# Designing an antibody Fv against a Mesorhizobium lipocalin-like domain-containing protein

Target: MLTGFSRLGRARLVGLAALAGSLALAATDGFGQGIGPATRSHRSPIPVALAGRWSFAAATGQYCDPLGDCAPGSGGSITFTFRVGGRAEYSLFQSSLVEGCGQVQSLRSMAGTARVDGSTLVLTPRSGTYKSFNGCRPDLTGNWKLGAEDLKPLSFSWQLDEGELQLVDPTGEASGIYNRR

Starting design, numbered sequentially along each chain: VH: QVQLQQSGPGLVKPSQTLSLTCGISGDSVDKSFSMWNWLRQSPSRGLEWLGRTYLQSGWVNDYAVSMKSRITINPDTSRNQFSLQLNSVTPEDTAVYYCARSKIIPDLNIAIDFDVWGRGTLVTVSS VL: QSVLTQPPSASGTPGQRVTISCSGSSSNIGRTYVNWYQQVPGKPPKLLIYYNNLRLSGVSDRFSGSKSGTSASLAISGLQSEDEADYYCEAWDISLDELVFGGGTKLTVL

In silico complex, binder last:
């Protein structure tokens, strides 16, 4: 059940900003708080229970008319991939249907390392890209390389509960309940 | 802390090429999400955007339609600067020329135009 | 001849609130965001407001921006003598595929 992002379909041109802003507002103040049921290791890169791919998504859904014909809606998703050896990936996809412009989309993709220290999970990006498409602004359409100021570490409180990963981010941008994919 | 230092001659004869340079401190001409613009201002035409250069997967130039046939903007990463060349000038090209920075805010998919400006260079085109 | 239309002048007395309008079309203000600049004589323009209503860092909260339909406004509250300047609006125009400016408004503080 996708709750943190489900209110994002109200945005127009700033749909990506509203989507991102709603994600940020849904972020929490995660500091080494929480109970990591899988492990209490103090220097383990990634517990086996955290390894894998985890997704949290929110969408206004597809827009379907009464005859069942559907079109893309607005939405976003956050995906983490954690490997036991400590490699990690992060992606943030956002898409908004903007009147007069069509879909305005972006994908931030980052790769780096992650580690766990008690109930704290830290992802340290080392590289990344930002892809975007905006039909009303060709100069905002393209592929960009992320610089150092765009690759700040992400820190969470984490907790596993029956196959769901709860992340609490002090900035609020990536907090949510993530499902294994 | 980003500053832009303009240089170039203030007098150019008709039919010749206007050349200006903008040095950058506190940022890099090849910095991701920074775009490097030239503008001008005259009493008869007001503020006009002329064009820009910036680095995506390769260097990109965007020029105002009215200027495309005469304008070139080039980055110089070794000197951390960018230039304006405007060919075949006439007295109507007399203006104060500015360099300026735009920034893209990646996750919001918007641009901030223009958060940093050079001091301006008066270029007079006359015989 | 400006794509964006501003009144050529505006005035107010110290302490008052003054608004400066900017009229555009569905190809610019109606689809994209508006920026506002202050220009003191002899100096380059200075960005005040971007993305319709966001103040650049260091800009007084006496300045505020708004947008409705194809028009935008800059408001200056608590008018001060140092606010005397020219003010410009600016937006991207999707038909022209370029940035366009208003003709400017000279603000006089009486």
């Amino acid at each position: 059940m996708l709750t943190g992002f489900s209110r994002l379909g109200r945005a127009r041109l700033v749909g990506l900003a509203a989507l991102a802003g709603s994600l940020a507002l849904a972020a929490t103040d995660g500091f080494g708080q929480g109970i990591g049921p899988a492990t209490r290791s103090h220097r383990s890169p990634i517990p086996v229970a955290l390894a894998g791919r985890w997704s949290f998504a929110a969408a206004t859904g597809q827009y379907c008319d009464p005859l069942g014909d559907c079109a893309p809606g607005s939405g976003g998703s956050i995906t983490f991939t954690f490997r036991v050896g400590g490699r990690a990936e992060y992606s943030l996809f956002q898409s908004s249907l903007v009147e007069g412009c069509g879909q305005v989309q972006s994908l931030r993709s980052m790769a780096g390392t992650a580690r766990v220290d008690g109930s704290t999970l830290v992802l340290t990006p080392r590289s990344g890209t930002y892809k975007s498409f905006n039909g009303c602004r060709p100069d905002l359409t393209g592929n960009w390389k992320l610089g150092a100021e765009d690759l700040k570490p992400l820190s969470f409180s984490w907790q596993l509960d029956e196959g769901e990963l709860q992340l609490v981010d002090p900035t609020g941008e990536a907090s949510g309940i993530y499902n294994r994919r | 802390q980003v500053q832009l230092q303009q240089s170039g001659p203030g007098l150019v004869k008709p039919s010749q090429t206007l050349s200006l340079t903008c040095g950058i401190s506190g940022d890099s001409v090849d910095k991701s999400f920074s775009m490097w613009n030239w503008l001008r201002q005259s009493p008869s035409r007001g503020l006009e955007w002329l064009g820009r250069t910036y680095l995506q997967s390769g260097w990109v130039n965007d020029y105002a339609v009215s200027m495309k046939s005469r304008i070139t903007i080039n980055p110089d990463t070794s000197r951390n600067q960018f230039s304006l060349q405007l060919n075949s000038v006439t007295p109507e090209d007399t203006a104060v020329y500015y360099c300026a920075r735009s920034k893209i805010i990646p996750d919001l998919n918007i641009a901030i135009d223009f958060d940093v400006w050079g001091r301006g260079t008066l270029v007079t085109v006359s015989s | 001849q400006s794509v964006l239309t501003q009144p050529p002048s505006a005035s107010g007395t110290p302490g008052q609130r003054v608004t400066i309008s900017c009229s555009g079309s569905s190809s610019n203000i109606g689809r994209t965001y508006v920026n506002w600049y202050q220009q003191v004589p002899g100096k380059p323009p200075k960005l005040l407001i971007y993305y319709n209503n966001l103040r650049l860092s260091g800009v007084s909260d006496r300045f505020s921006g708004s947008k409705s339909g194809t028009s935008a406004s800059l408001a200056i509250s608590g008018l001060q003598s140092e606010d005397e300047a020219d003010y410009y609006c600016e937006a991207w125009d999707i038909s022209l595929d370029e940035l366009v400016f208003g003709g400017g408004t000279k603000l006089t503080v009486l």

Every structure and binding outcome here is a computational prediction, not a measurement.

## Heavy CDR1, light CDR1 and the CDR3 loops

True or false: F to P at heavy position 33, with T to V at light 32 and Y to K at light 33, weakens predicted binding. Heavy F33 rests on target Y130, W144 and L146, light Y33 hydrogen-bonds to target R137, and light T32 has no steady partner.

True, and greatly. No reliable pose emerges, plausibly because the aromatic contacts are gone. The starting design stays as the template, the best so far.

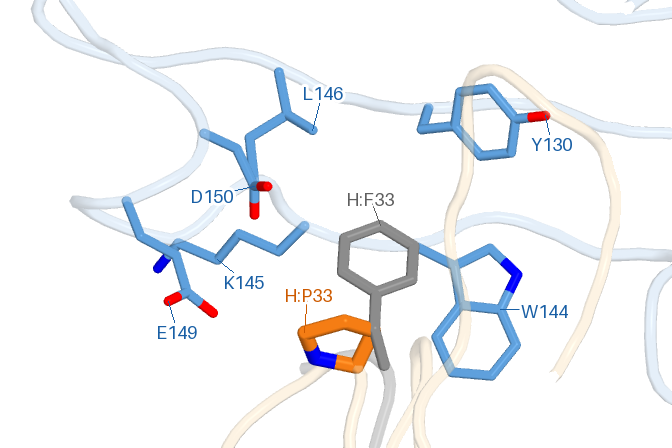
Heavy F33P overlaid on the earlier pose near Y130, W144 and L146, with the old side chain gray, the new orange and target residues blue. Each close-up shows one of several predicted models, with close polar atoms joined by dashes; the text goes by what most predictions agree on, which may be fewer bonds.

Does D to S at heavy 107, with D to E at light 97, weaken or strengthen the modelled association? Heavy D107 forms a salt bridge with target R108, and light D97 grazes target P138.

It does neither, so the template stays. The pose shifts and heavy N109 gains a hydrogen bond to target Y130, perhaps offsetting the lost bridge.

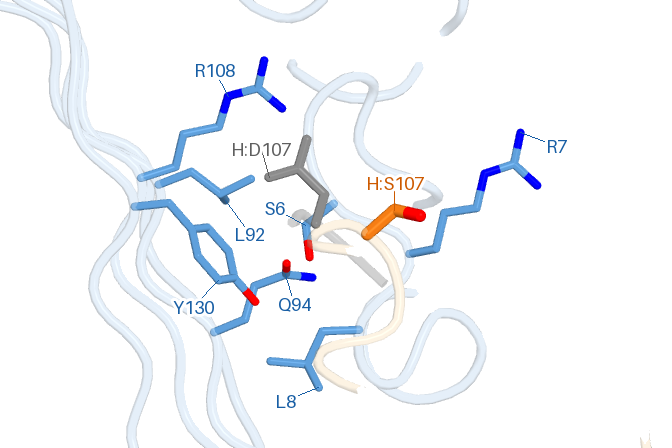
Heavy D107S near target L8 and R108.

Does I to M at heavy 104, with D to V at heavy 113, make a better predicted binder? Heavy I104 packs against target L140 and W144, while heavy D113 only brushes target R137.

No, it is about the same and is not kept. Methionine covers the same hydrophobic residues, and the aspartate had little contact to lose.

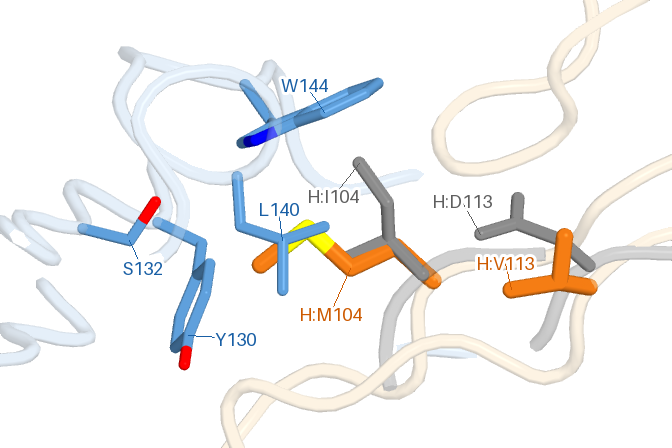
Heavy I104M and D113V with target L140 and W144.

## Around target E149 and the C136 loop

True or false: K to R at heavy 31, with I to N at light 94, lowers predicted affinity. Heavy K31 pairs with target E149, and light I94 lies against target C136.

False, it rises, and this mutant becomes the template. Arginine keeps the salt bridge, light N94 meets target P138, and heavy M35 reaches target W144. Neither mutation can be credited alone.

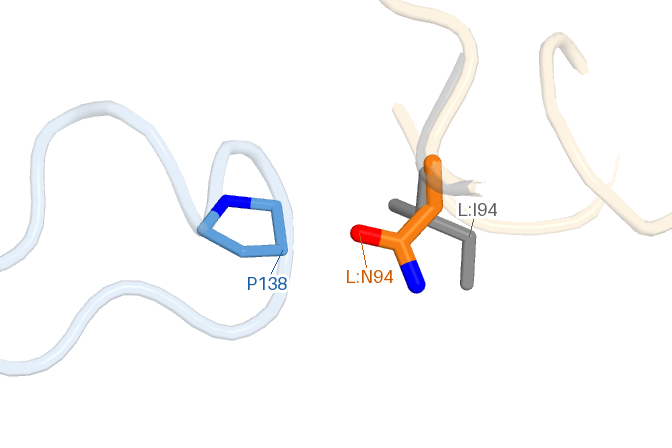
Light I94N beside target P138.

Does combining I to V at heavy 104, Y to W at light 50 and N to M at light 94 weaken or strengthen predicted binding? Heavy I104 touches target L140 and W144, light N94 touches target P138, and light Y50 has no steady contact.

It weakens it, and the template stands. Light M94 adds target C136, but heavy V104 loses target L140. Valine may be too short where isoleucine and methionine both reach.

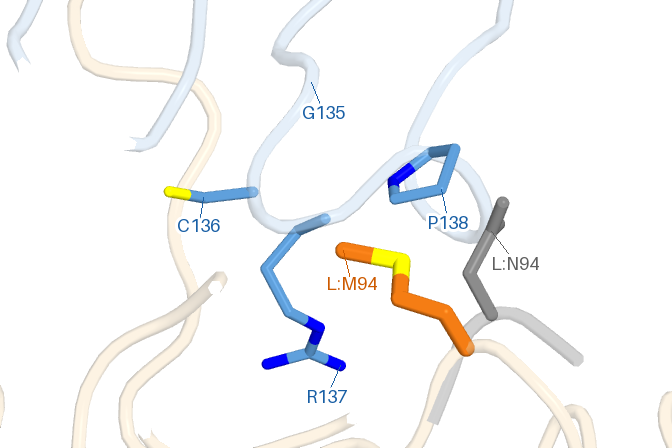
Light N94M with target C136 and P138.

Does A to Y at heavy 111, with D to Q at heavy 113, improve the modelled binder? Heavy A111 sits against target L140, and in this template heavy D113 forms a salt bridge with target R137.

No, it makes a worse one, which is dropped. The tyrosine reaches R137, but that residue loses its bridge and its hydrogen bond to light Y33. Crowding and lost charge pairing may both contribute.

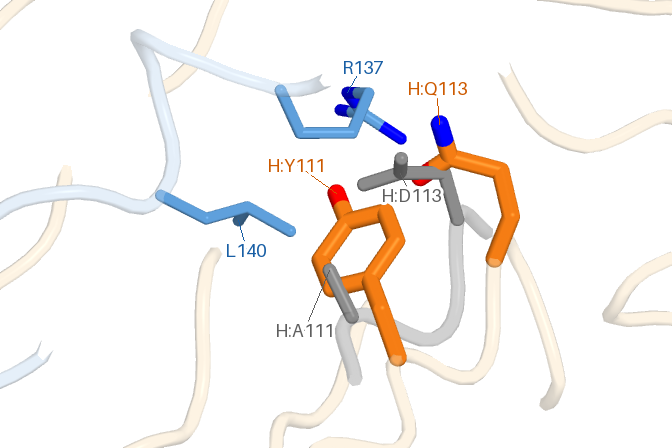
Heavy A111Y and D113Q near target R137 and L140.

## The target's strands and neighboring loops

True or false: F to E at heavy 33, N to F at heavy 109 and L to T at light 54 together weaken predicted binding. Heavy F33 contacts target Y130, W144, L146 and D150, heavy N109 hydrogen-bonds to target Q105 and N134, and light L54 has no steady partner.

True, by a wide margin, leaving the template unchanged. The model finds no dependable pose. Glutamate probably suits the largely hydrophobic patch poorly, and phenylalanine cannot make asparagine's side-chain hydrogen bonds.

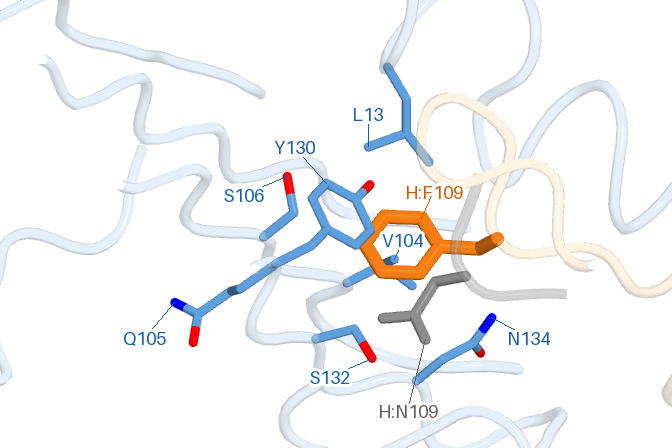
Heavy N109F near target V104, Q105 and N134.

Does the mutant with S to T at heavy 32, D to E at heavy 107 and E to G at light 98 weaken or strengthen the computed association? Heavy S32 bonds to the backbone of target K145. Heavy D107 bridges to target R108 and bonds through its backbone to target Q94 and Y130, while light E98 holds nothing steadily.

It strengthens it, and all these mutations enter the template. Heavy T32 adds a bond to target G147, and heavy Q56 and S57 gain bonds to target K145 and N143. These bonds to the target's backbone may outweigh the R108 and Y130 contacts that heavy E107 gives up.

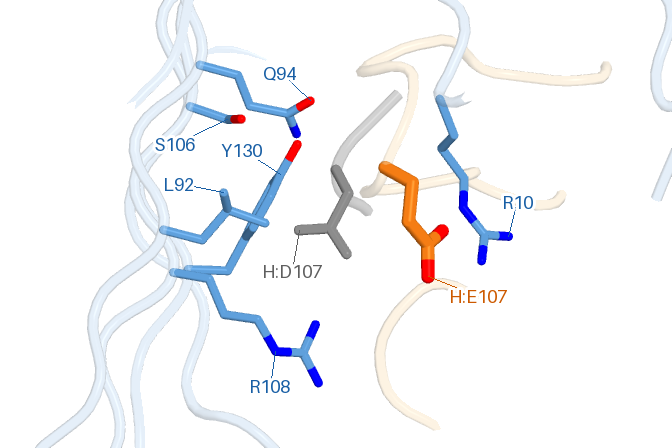
Heavy D107E with target Q94, R108 and Y130.

Do I to L at heavy 105, D to N at heavy 113 and Y to S at light 33 make a better predicted binder? Heavy I105 has no steady contact, heavy D113 pairs with target R137, and light Y33 packs against target C136 and R137, hydrogen-bonding to the latter.

No, a far worse one, which is set aside. The pose moves, the salt bridge disappears and serine scarcely reaches R137. Losing the hold on this arginine is a likely cause.

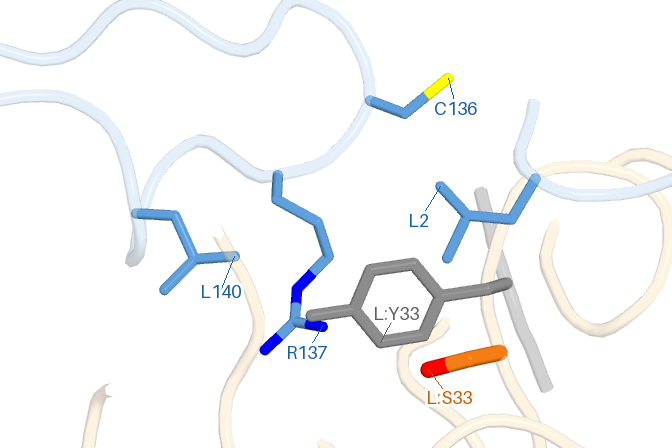
Light Y33S near target C136 and R137.

True or false: F to H at heavy 33, Q to F at heavy 56 and W to Y at light 92 reduce predicted affinity. Heavy F33 covers the patch around target W144, heavy Q56 lies along target N143 to K145, and light W92 rests on target R137 and D139.

True, sharply, so the template holds. No credible pose remains. Every mutant replacing heavy F33 ends this way, suggesting a need for its nonpolar ring, though none changes it alone.

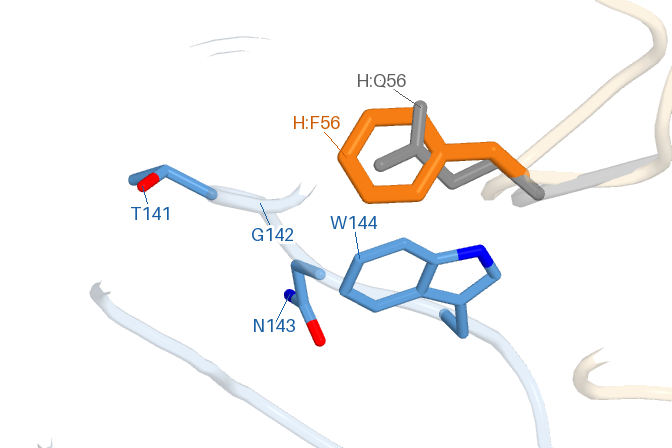
Heavy Q56F beside target N143 and W144.

## The middle of heavy CDR3

Does L to F at heavy 55, with P to R at heavy 106, weaken or strengthen modelled binding? Heavy L55 skims target W144, and heavy P106 packs against target Y130 with a backbone hydrogen bond.

It weakens it and is not adopted. Arginine keeps Y130 and bridges to target D150, but sits near the like-charged target R108. The pose shifts and heavy CDR1 loses contacts, perhaps because proline was shaping CDR3.

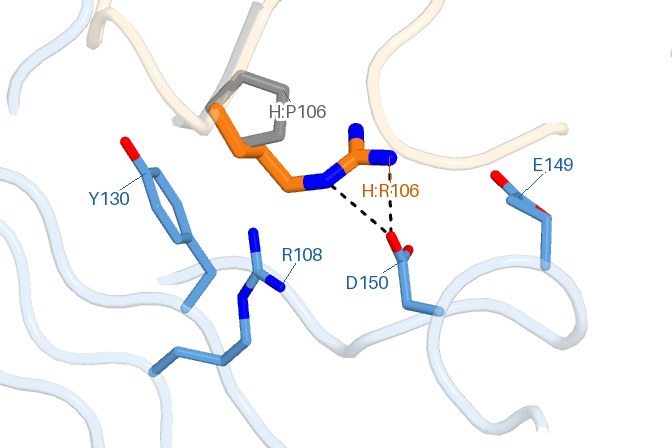
Heavy P106R among target R108, Y130 and D150.

Does P to Q at heavy 106, with Y to H at light 33, improve predicted binding? The proline touches target Y130, and the tyrosine touches target C136 and R137.

No, it is far worse, and the template remains. Glutamine bonds to target R108 and D150, and histidine retains R137. However, histidine misses C136, and heavy N109 loses bonds to target S132 and N134. A less rigid CDR3 may contribute, but the contacts hardly explain so large a drop.

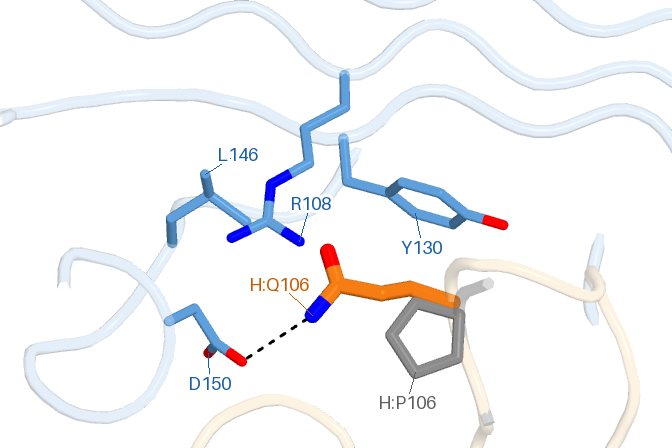
Heavy P106Q with target R108, Y130 and D150.

True or false: R to K at heavy 31, with L to E at heavy 108, makes a weaker predicted binder. Heavy R31 packs and pairs with target E149, and heavy L108 leans on target F5.

False, binding barely shifts, and the template is retained. Lysine touches E149 without the bridge, while glutamate bonds to the backbone of target R7 and L8. Gains and losses may cancel.

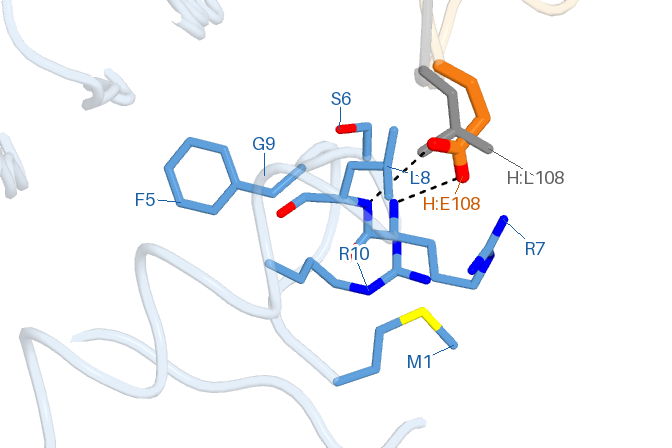
Heavy L108E near target F5, R7 and L8.

Do R to S at heavy 52, L to D at heavy 108 and A to Y at heavy 111 weaken or strengthen the predicted association? Heavy R52 bridges to target D139, despite the like charge of target R137 nearby. Heavy L108 touches target F5, and heavy A111 touches target L140.

They weaken it greatly and are discarded. Aspartate pairs with target R7, but serine loses D139 and the pose shifts. As in the earlier heavy Y111 mutant, tyrosine presses on R137 and heavy N109 loses bonding to target N134, suggesting too much bulk.

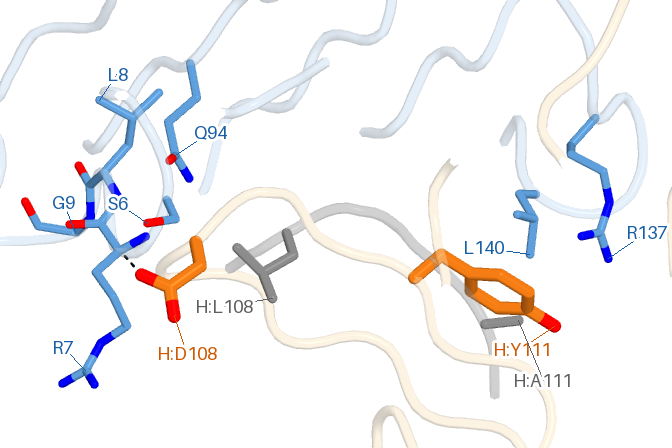
Heavy L108D and A111Y with target R7, R137 and L140.

## What this target wants from a binder

The best design, predicted to bind far better than the start, carries heavy R31, T32 and E107 with light N94 and G98: VH: QVQLQQSGPGLVKPSQTLSLTCGISGDSVDRTFSMWNWLRQSPSRGLEWLGRTYLQSGWVNDYAVSMKSRITINPDTSRNQFSLQLNSVTPEDTAVYYCARSKIIPELNIAIDFDVWGRGTLVTVSS VL: QSVLTQPPSASGTPGQRVTISCSGSSSNIGRTYVNWYQQVPGKPPKLLIYYNNLRLSGVSDRFSGSKSGTSASLAISGLQSEDEADYYCEAWDNSLDGLVFGGGTKLTVL

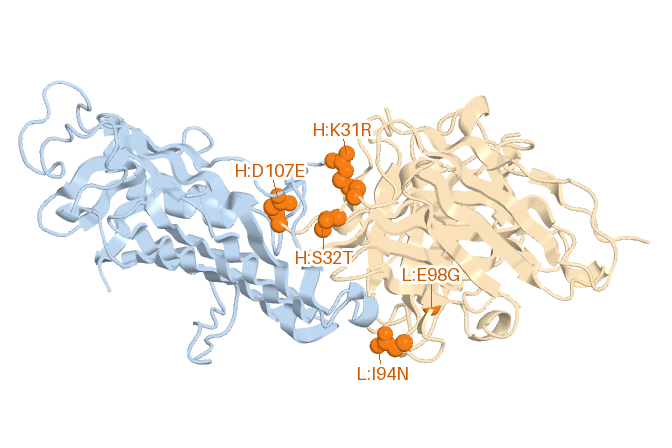
The final complex, with the target pale blue, the binder pale orange and side chains differing from the start as orange spheres.

The predictions favor hydrophobic cover for target Y130, L140, W144 and L146: aromatic rings at heavy 33 and 54, isoleucine or methionine at heavy 104, proline at heavy 106 and a small residue at heavy 111. Around target R137, they favor aromatic light Y33 and W92 with acidic heavy D113. Basic heavy R31 and R52 meet target E149 and D139, while heavy T32, Q56, S57 and N109 supply hydrogen bonds along the target's strands and loops.

Heavy 107 and 108 appear more tolerant. The models argue against replacing heavy F33, P106 or light Y33, shortening heavy 104, enlarging heavy 111, or trading established contacts for a new salt bridge. Since mutations come in groups, these preferences remain inferences.